The target was an antitoxin from Alphaproteobacteria. Its binding site combined β-strands and adjoining loops with a charged helical surface, and the binder was an antibody Fv.

Target sequence: MPQVRAVPASDFSRNFGKYQDEAIKAGVINVTSHGRVVGAYLSATELEHFERLKRREREVLKIGELDDDTLAAIEAAEYGVEPR

Starting Fv: VH: DVQLQESGPSLVKPSQTLSLTCSVTGDSIEGQVLSWIRKFPGNRLEYMGYVLPSGNAYYNPSLKSRISITRDTSKNQYYLDLNSVTTEDTATYYCANHDLDYWGQGTLVTVSA VL: DIVLTQSPATLSVTPGNSVSLSCRASQSIKDFLHWYQQKSHESPRLLIKYASELESGIPSRFRGRGRGTRFRLSINSVETEDFGMYFCQQSWSQPLTFGGGTKLEIK

In silico complex, binder last:
Amino acid sequence: MPQVRAVPASDFSRNFGKYQDEAIKAGVINVTSHGRVVGAYLSATELEHFERLKRREREVLKIGELDDDTLAAIEAAEYGVEPR
Amino acid sequence: DVQLQESGPSLVKPSQTLSLTCSVTGDSIEGQVLSWIRKFPGNRLEYMGYVLPSGNAYYNPSLKSRISITRDTSKNQYYLDLNSVTTEDTATYYCANHDLDYWGQGTLVTVSA
Amino acid sequence: DIVLTQSPATLSVTPGNSVSLSCRASQSIKDFLHWYQQKSHESPRLLIKYASELESGIPSRFRGRGRGTRFRLSINSVETEDFGMYFCQQSWSQPLTFGGGTKLEIK
């Protein structure tokens, strides 16, 4: 499991390269200002994962808004046969 | 302004769990990262760990699985639990913000039979 | 863990004289070294961050120097309010670690 990491903004700005390397291992570097999280730096791998999760979240919401006929058509397509 | 105040028992028996509270006034802890530090007799300081707004925590490996740091935003509080204490856990315990530029006043906890 | 070794353990000084405190790191920590003061019955107080940056509200008689593994805190013309403990702390690597402290006391 990646290690939890939180870094003050002043530390982060003073050595971005170090924290870029650390993000490869930790996945996410939380950045703080006056003890409060103001953002995070994500490794490229973690950013890709985040984008996949956001895409799947949007698809679930769209499915929840569909009528029964549309849901049946989608399910038929999942068995490898497109309804007409 | 923001103030940090540690509280809890001043005396704990060996093998018990030491439980402390850090109460925050003057601002919400939402979004805040708070650390626990302790100072042993003889003036040695030890960084114990911190907890993120997500509830995920970092713990100093020296404390292994004995430590738990948690938060409750509705009460504006942070908590420290240290399991299976021994007399070597006698110390003054501080909470501080993650930058370590703002500390509570500290609370002395003695572990004694 | 990065070990910070402070020396001397105790430093006695007459007010008005100047002193210098040492902190040595077991490995290079660039300038990620910070200095704290702790007076009796008080919480630690940040004096200097990143080896040489004076914290807001700290008197200019405090000065930090160093980089890599060797660091010093200087106090020019020590005042009676300066007596107490001084700790160095590194933020280069987790876990964060502190030096063993230097006690500054009246001669």

The strands and loops presented Val4 to Pro8 and Asn30 to Val37, while the helical surface carried Ser10, Asp11, Arg14 and Lys18. Target residues appear without a prefix, whereas H: and L: mark the binder's heavy and light chains, each numbered sequentially. All structures and binding effects were predicted by computation, not measured. Each variant was built on the reference, the best design so far, and its swaps were kept only if it became the new reference.

## Variant 1

H:Tyr50Met/H:Ala57Leu replaced a CDR-H2 tyrosine that lay against Ala6 and hydrogen-bonded to its backbone, and an alanine that grazed Val4. When these swaps were made, predicted binding was poorer. Methionine still touched Ala6 but lost the hydrogen bond, leucine stayed peripheral, and H:Tyr58 left Val4. Loss of the aromatic ring may have loosened this patch.

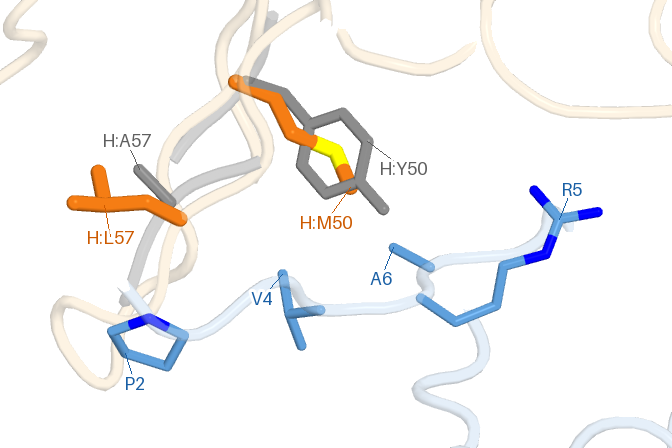
H:Tyr50Met/H:Ala57Leu beside Val4, Arg5 and Ala6, with old side chains gray, new ones orange and target residues blue. Here and below, any dashes link polar atoms that lie close in one sampled model; a bond that most other predictions lack is treated as absent in the text.

## Variant 2

H:Gly31Ile/L:Tyr50Lys/L:Ser91Ala changed a glycine paired with the Val37 backbone, a serine near Asp11, and a CDR-L2 tyrosine that hydrogen-bonded to Ser10 and Asp11 while resting against Arg14. With these swaps, the modelled hold loosened sharply. No reliable pose emerged. Repulsion between lysine and Arg14 was one possible cause.

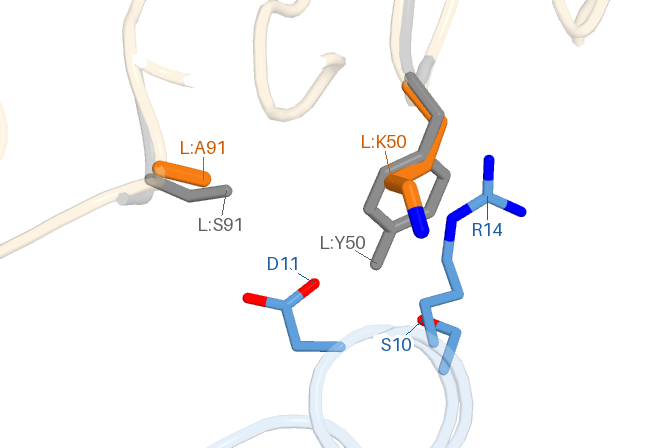
L:Tyr50Lys/L:Ser91Ala overlaid on the reference pose, near Ser10, Asp11 and Arg14.

## Variant 3

H:His98Ser/L:Lys30Glu removed a CDR-H3 histidine that touched Pro8 and bonded to the Ala6 backbone, and a lysine bonded to the Arg14 backbone. The prediction suggested little change in affinity. Serine made only marginal contact, but glutamate hydrogen-bonded to Asn15, and H:Asn97 and H:Asp101 to His34, perhaps compensating.

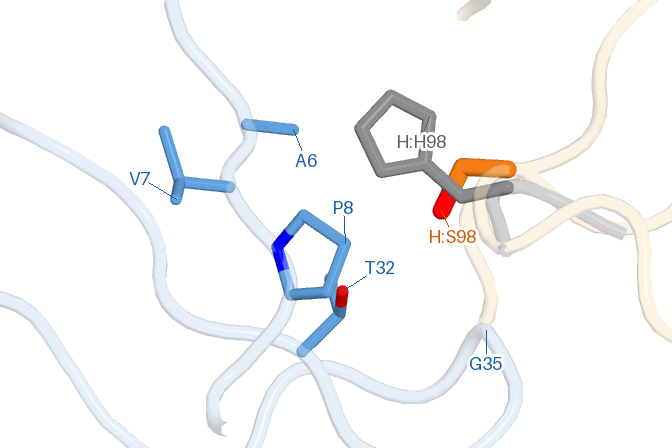
H:His98Ser among Ala6, Pro8, Thr32 and Gly35.

## Variant 4

H:His98Lys/L:Phe32Leu/L:Tyr50Pro replaced the same histidine and two aromatic rings lying against Asp11 and Arg14. This left the predicted hold far looser, with no dependable pose. Proline lacks tyrosine's hydrogen-bonding side chain and restricts the backbone, making it a plausible but unproven cause.

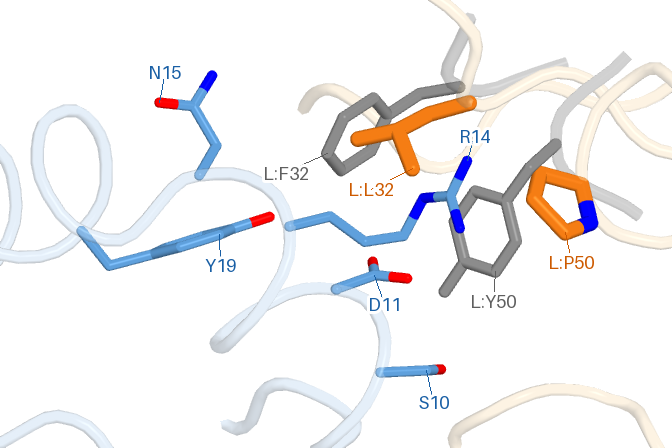
L:Phe32Leu/L:Tyr50Pro overlaid on the reference pose, near Ser10, Asp11 and Arg14.

## Variant 5

H:Val33Ile/H:Asn56Leu altered a CDR-H1 valine that touched Thr32 and paired with the Gly35 backbone, and an asparagine bordering Val4. This binder was predicted to roughly match the reference. Isoleucine preserved valine's contacts and also reached Val37, suggesting room for one more carbon, while leucine remained at the margin.

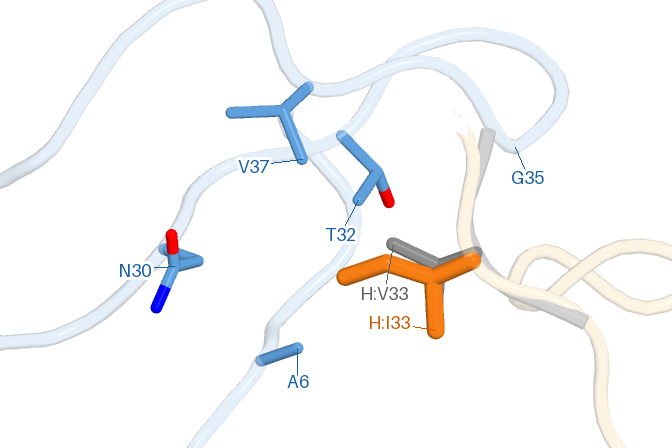
H:Val33Ile beside Thr32, Gly35 and Val37.

## Variant 6

H:Leu52Ser/L:Glu53Tyr exchanged a leucine packed against Val4 and Asn30, and a glutamate salt-bridged to Arg14. Introducing the pair greatly lowered computed binding. The pose was uncertain, but giving up a hydrophobic contact and a charge pair together could have weakened both ends of the interface.

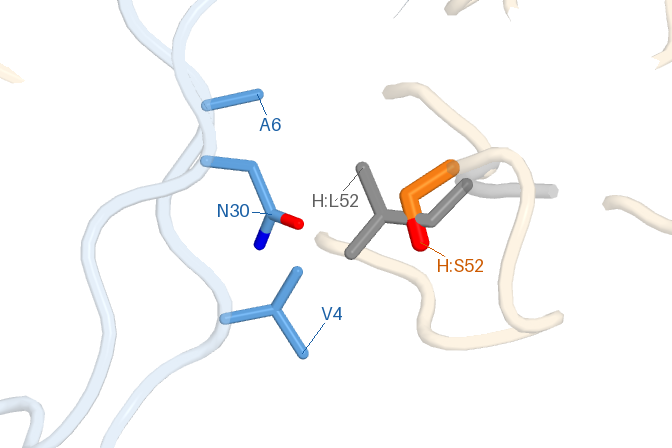
H:Leu52Ser overlaid on the reference pose, near Val4, Ala6 and Asn30.

## Variant 7

H:Tyr58Leu/L:Ser91Thr changed a tyrosine resting on Val4 and the CDR-L3 serine that grazed Asp11 and Tyr19. When both swaps were made, expected binding was comparable. Leucine kept the Val4 contact and threonine hydrogen-bonded to Asp11. Losses elsewhere, including the bond from H:Asp99 to Thr32, may have offset that addition.

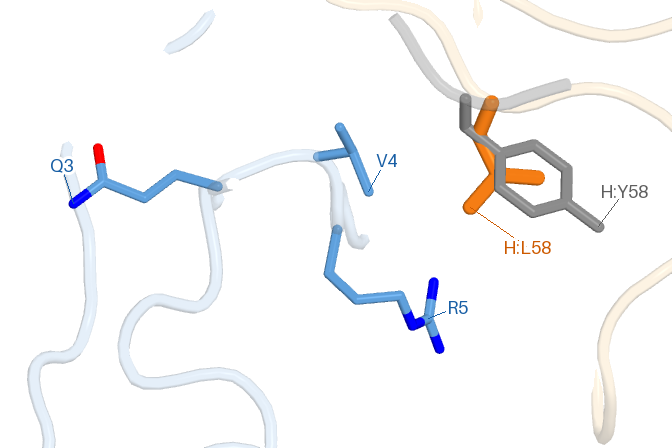
H:Tyr58Leu beside Gln3, Val4 and Arg5.

## Variant 8

H:Asp99Tyr/L:Ser91Leu replaced that serine and a CDR-H3 aspartate that touched Pro8 and hydrogen-bonded to Thr32 and the His34 backbone. With these swaps, the predicted grip weakened severely. The binder could not be placed reliably. A bulky ring may have fitted poorly in the aspartate's polar niche, although leucine could also have interfered.

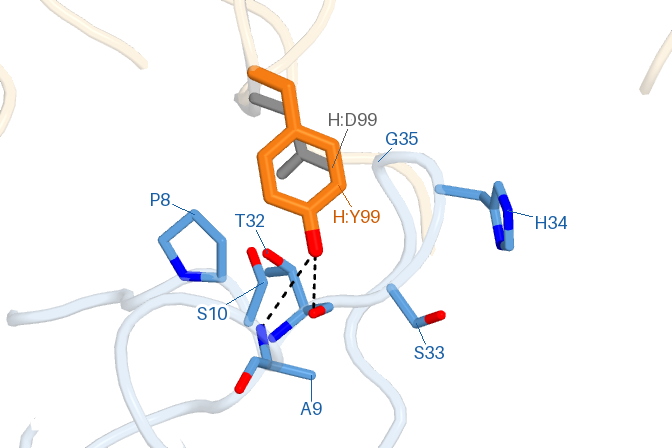
H:Asp99Tyr near Pro8, Thr32 and His34.

## Variant 9

H:Asp99Thr/L:Tyr50Phe/L:Ser91Asp revisited both positions and removed the tyrosine hydroxyl facing Ser10 and Asp11. The prediction flagged a loss of affinity. No trustworthy pose was available, but lost hydrogen bonds and a new negative charge near Asp11 were both plausible reasons.

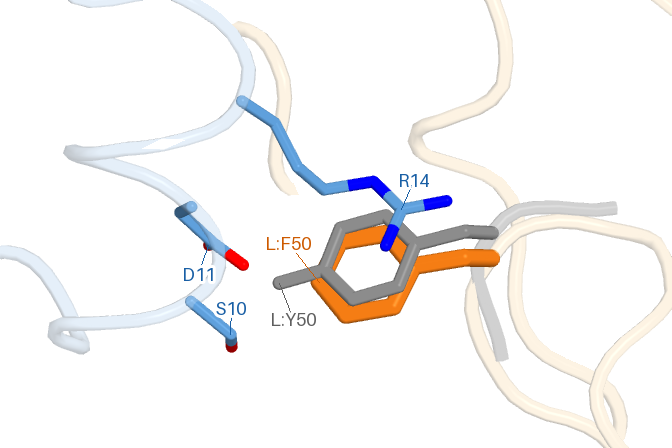
L:Tyr50Phe near Ser10, Asp11 and Arg14.

## Variant 10

H:Gln32Leu/L:Tyr50Gln changed a glutamine lying against Arg36 and the tyrosine spanning Ser10, Asp11 and Arg14. This left the modelled hold about as it was. Leucine contacted Gly35 and Arg36, while the new glutamine hydrogen-bonded to Asp11 and Arg14. A neutral polar side chain could apparently stand in for this tyrosine.

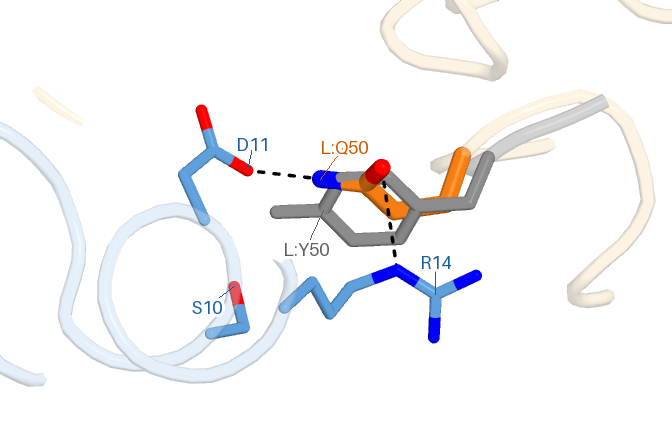
L:Tyr50Gln beside Ser10, Asp11 and Arg14.

## Variant 11

H:Gln32Tyr/H:Asn56Glu replaced the CDR-H1 glutamine against Arg36 and the CDR-H2 asparagine bordering Val4. This binder was predicted to outbind the reference and took its place. Tyrosine covered Gly35 and Arg36, glutamate formed a salt bridge with Arg5, and nearby packing shifted from Val4 toward Pro2. Aromatic rings and carboxylates both suit arginine, so either swap could have helped.

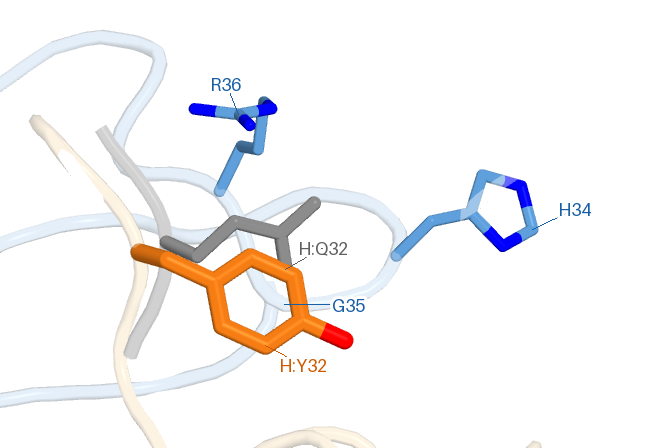
H:Gln32Tyr beside His34, Gly35 and Arg36.

## Variant 12

H:Tyr50Phe/H:Tyr58Ser altered one tyrosine now bonded to the Arg5 and Ala6 backbone and another resting on Pro2. Introducing them left predicted binding essentially intact. Phenylalanine packed along Val4, Arg5 and Ala6, serine scarcely reached the target, and the Arg5 salt bridge disappeared. Set beside the methionine variant, this suggested that the ring of H:Tyr50 mattered more than its hydroxyl.

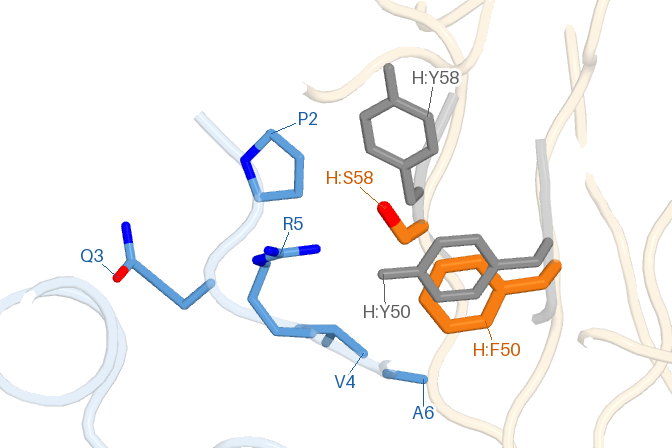
H:Tyr50Phe/H:Tyr58Ser along Pro2 to Ala6.

## Variant 13

H:Gly31Tyr/H:His98Asn replaced the glycine paired with Val37 and the histidine against Ala6 and Pro8. When these swaps were made, computed binding was similar. Tyrosine retained the backbone pairing and asparagine hydrogen-bonded to Thr32, although the Arg5 salt bridge was lost. The pairing evidently did not require glycine.

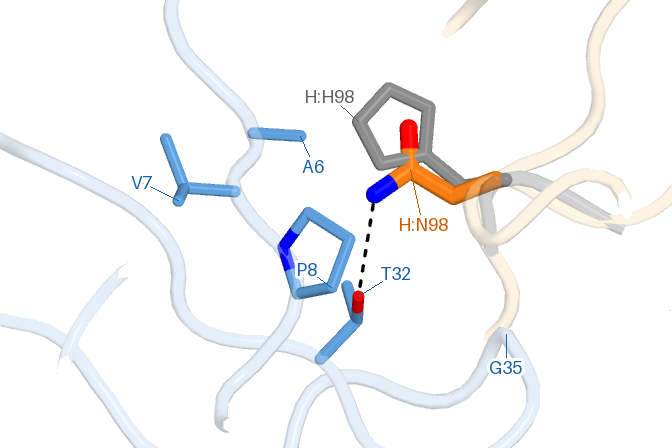
H:His98Asn among Ala6, Pro8 and Thr32.

## Variant 14

H:Glu30Lys/H:Gly31Phe changed neighboring CDR-H1 residues whose backbones bonded to Arg36 and Val37, respectively. With this pair, the predicted hold tightened, and the variant became the reference. Phenylalanine kept the Val37 bond, but lysine made no lasting contact and H:Ser28 lost its bond to Arg36. These contacts did not explain the gain.

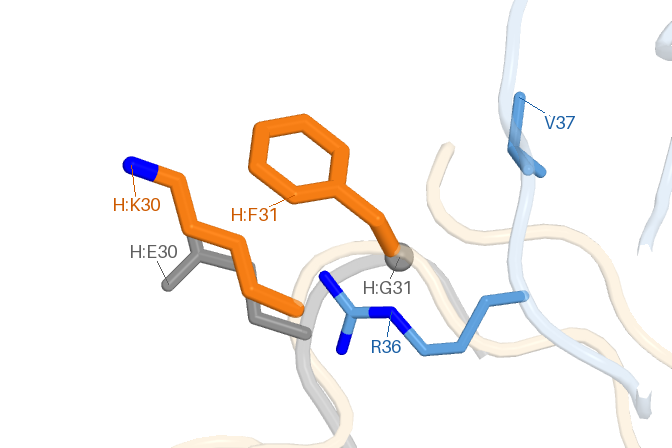
H:Glu30Lys/H:Gly31Phe beside Arg36 and Val37.

## Variant 15

H:Val33Tyr/H:Tyr50Ser enlarged the valine by Thr32 and Gly35 and shortened the tyrosine against Ala6. The prediction signalled a large loss of affinity, with no reliable pose. Crowding at the first position, loss of the ring at the second, or both may have been responsible.

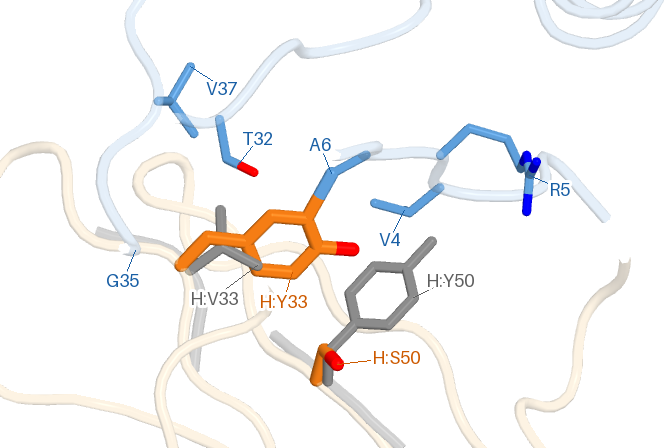
H:Val33Tyr/H:Tyr50Ser near Ala6, Thr32, Gly35 and Val37.

## Variant 16

H:Val33Thr/L:Glu53Asp put a polar group in place of the valine against Thr32 and shortened the glutamate paired with Arg14. These conservative swaps left the modelled hold far looser and the pose uncertain. Threonine may have buried an unpaired hydroxyl, or aspartate may have fallen short of Arg14.

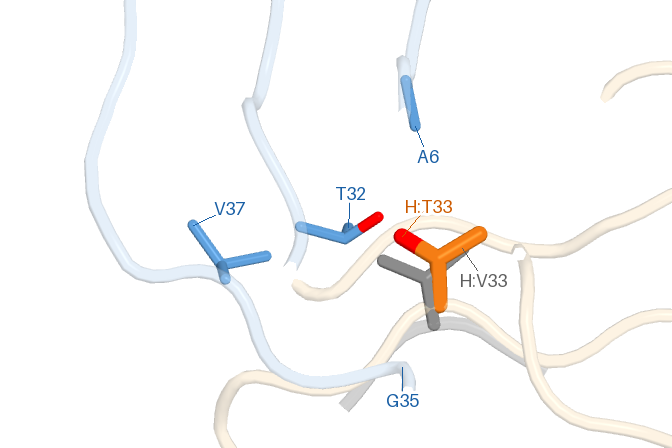
H:Val33Thr overlaid on the reference pose, near Thr32, Gly35 and Val37.

## Variant 17

H:Ser54Asn/H:His98Val/L:Pro95Leu replaced the histidine against Ala6 and Pro8, plus two residues without persistent target contacts. Introducing them raised predicted binding, and all three were kept. Valine rested on Thr32, which H:Val33 no longer touched, while the other two still made no stable contact. L:Gln94 gained a bond to the Val4 backbone, and H:Leu52 and H:Tyr58 regained Asn30 and Val4, respectively. Either valine's packing or an indirect adjustment of the loops could have helped.

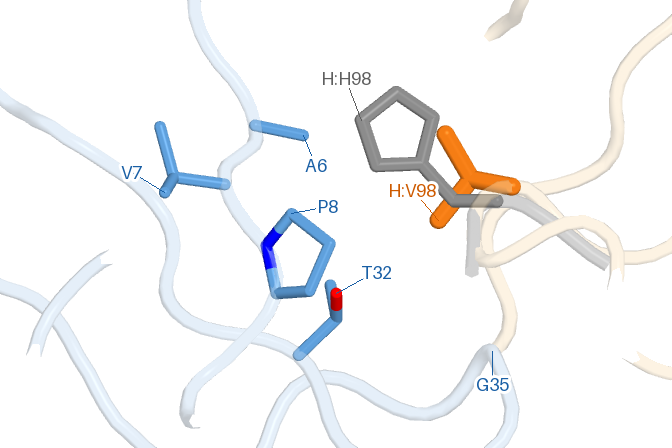
H:His98Val among Ala6, Pro8, Thr32 and Gly35.

## The resulting design

Variant 17 was the best overall, carrying H:Glu30Lys/H:Gly31Phe/H:Gln32Tyr/H:Ser54Asn/H:Asn56Glu/H:His98Val/L:Pro95Leu. Its predicted binding was far better than that of the starting Fv, although its interface was modelled with only moderate confidence.

Final Fv: VH: DVQLQESGPSLVKPSQTLSLTCSVTGDSIKFYVLSWIRKFPGNRLEYMGYVLPNGEAYYNPSLKSRISITRDTSKNQYYLDLNSVTTEDTATYYCANVDLDYWGQGTLVTVSA VL: DIVLTQSPATLSVTPGNSVSLSCRASQSIKDFLHWYQQKSHESPRLLIKYASELESGIPSRFRGRGRGTRFRLSINSVETEDFGMYFCQQSWSQLLTFGGGTKLEIK

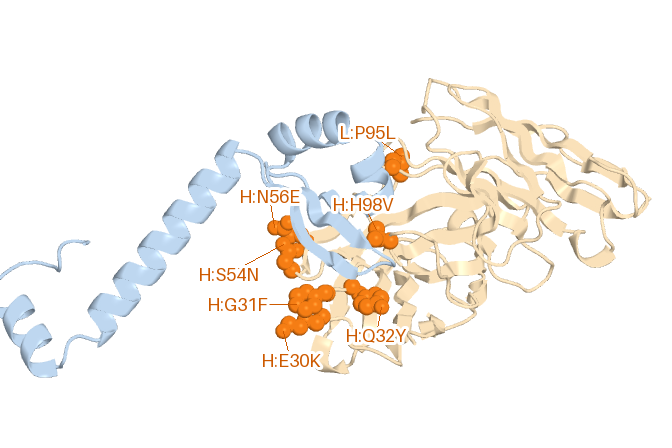
The final complex, with the target pale blue, the binder pale orange and changed side chains as orange spheres.

## What the predictions favored

Along Gly35 to Val37, the predictions favored backbone pairing by CDR-H1, aromatic side chains at H:31 and H:32, and a compact hydrophobe at H:33, with H:Asp27 retained opposite Arg36. The Val4 to Ala6 strand appeared to suit a ring at H:50 and a hydrophobe at H:52. In CDR-H3, aspartate was preferred at H:99, whereas H:98 accepted serine, asparagine or valine. The salt bridge from H:Glu56 was absent from the final model and seemed dispensable.

On the helical surface, the favored arrangement kept L:Asp31, L:Glu53 and L:Phe32 around Arg14, with a neutral hydrogen-bonding residue, tyrosine or glutamine, at L:50. The predictions argued against polar or bulky residues at H:33, lysine or proline at L:50, leucine or aspartate at L:91, and replacing H:Asp99 or L:Glu53. Because every variant combined swaps, each of these preferences remained an inference.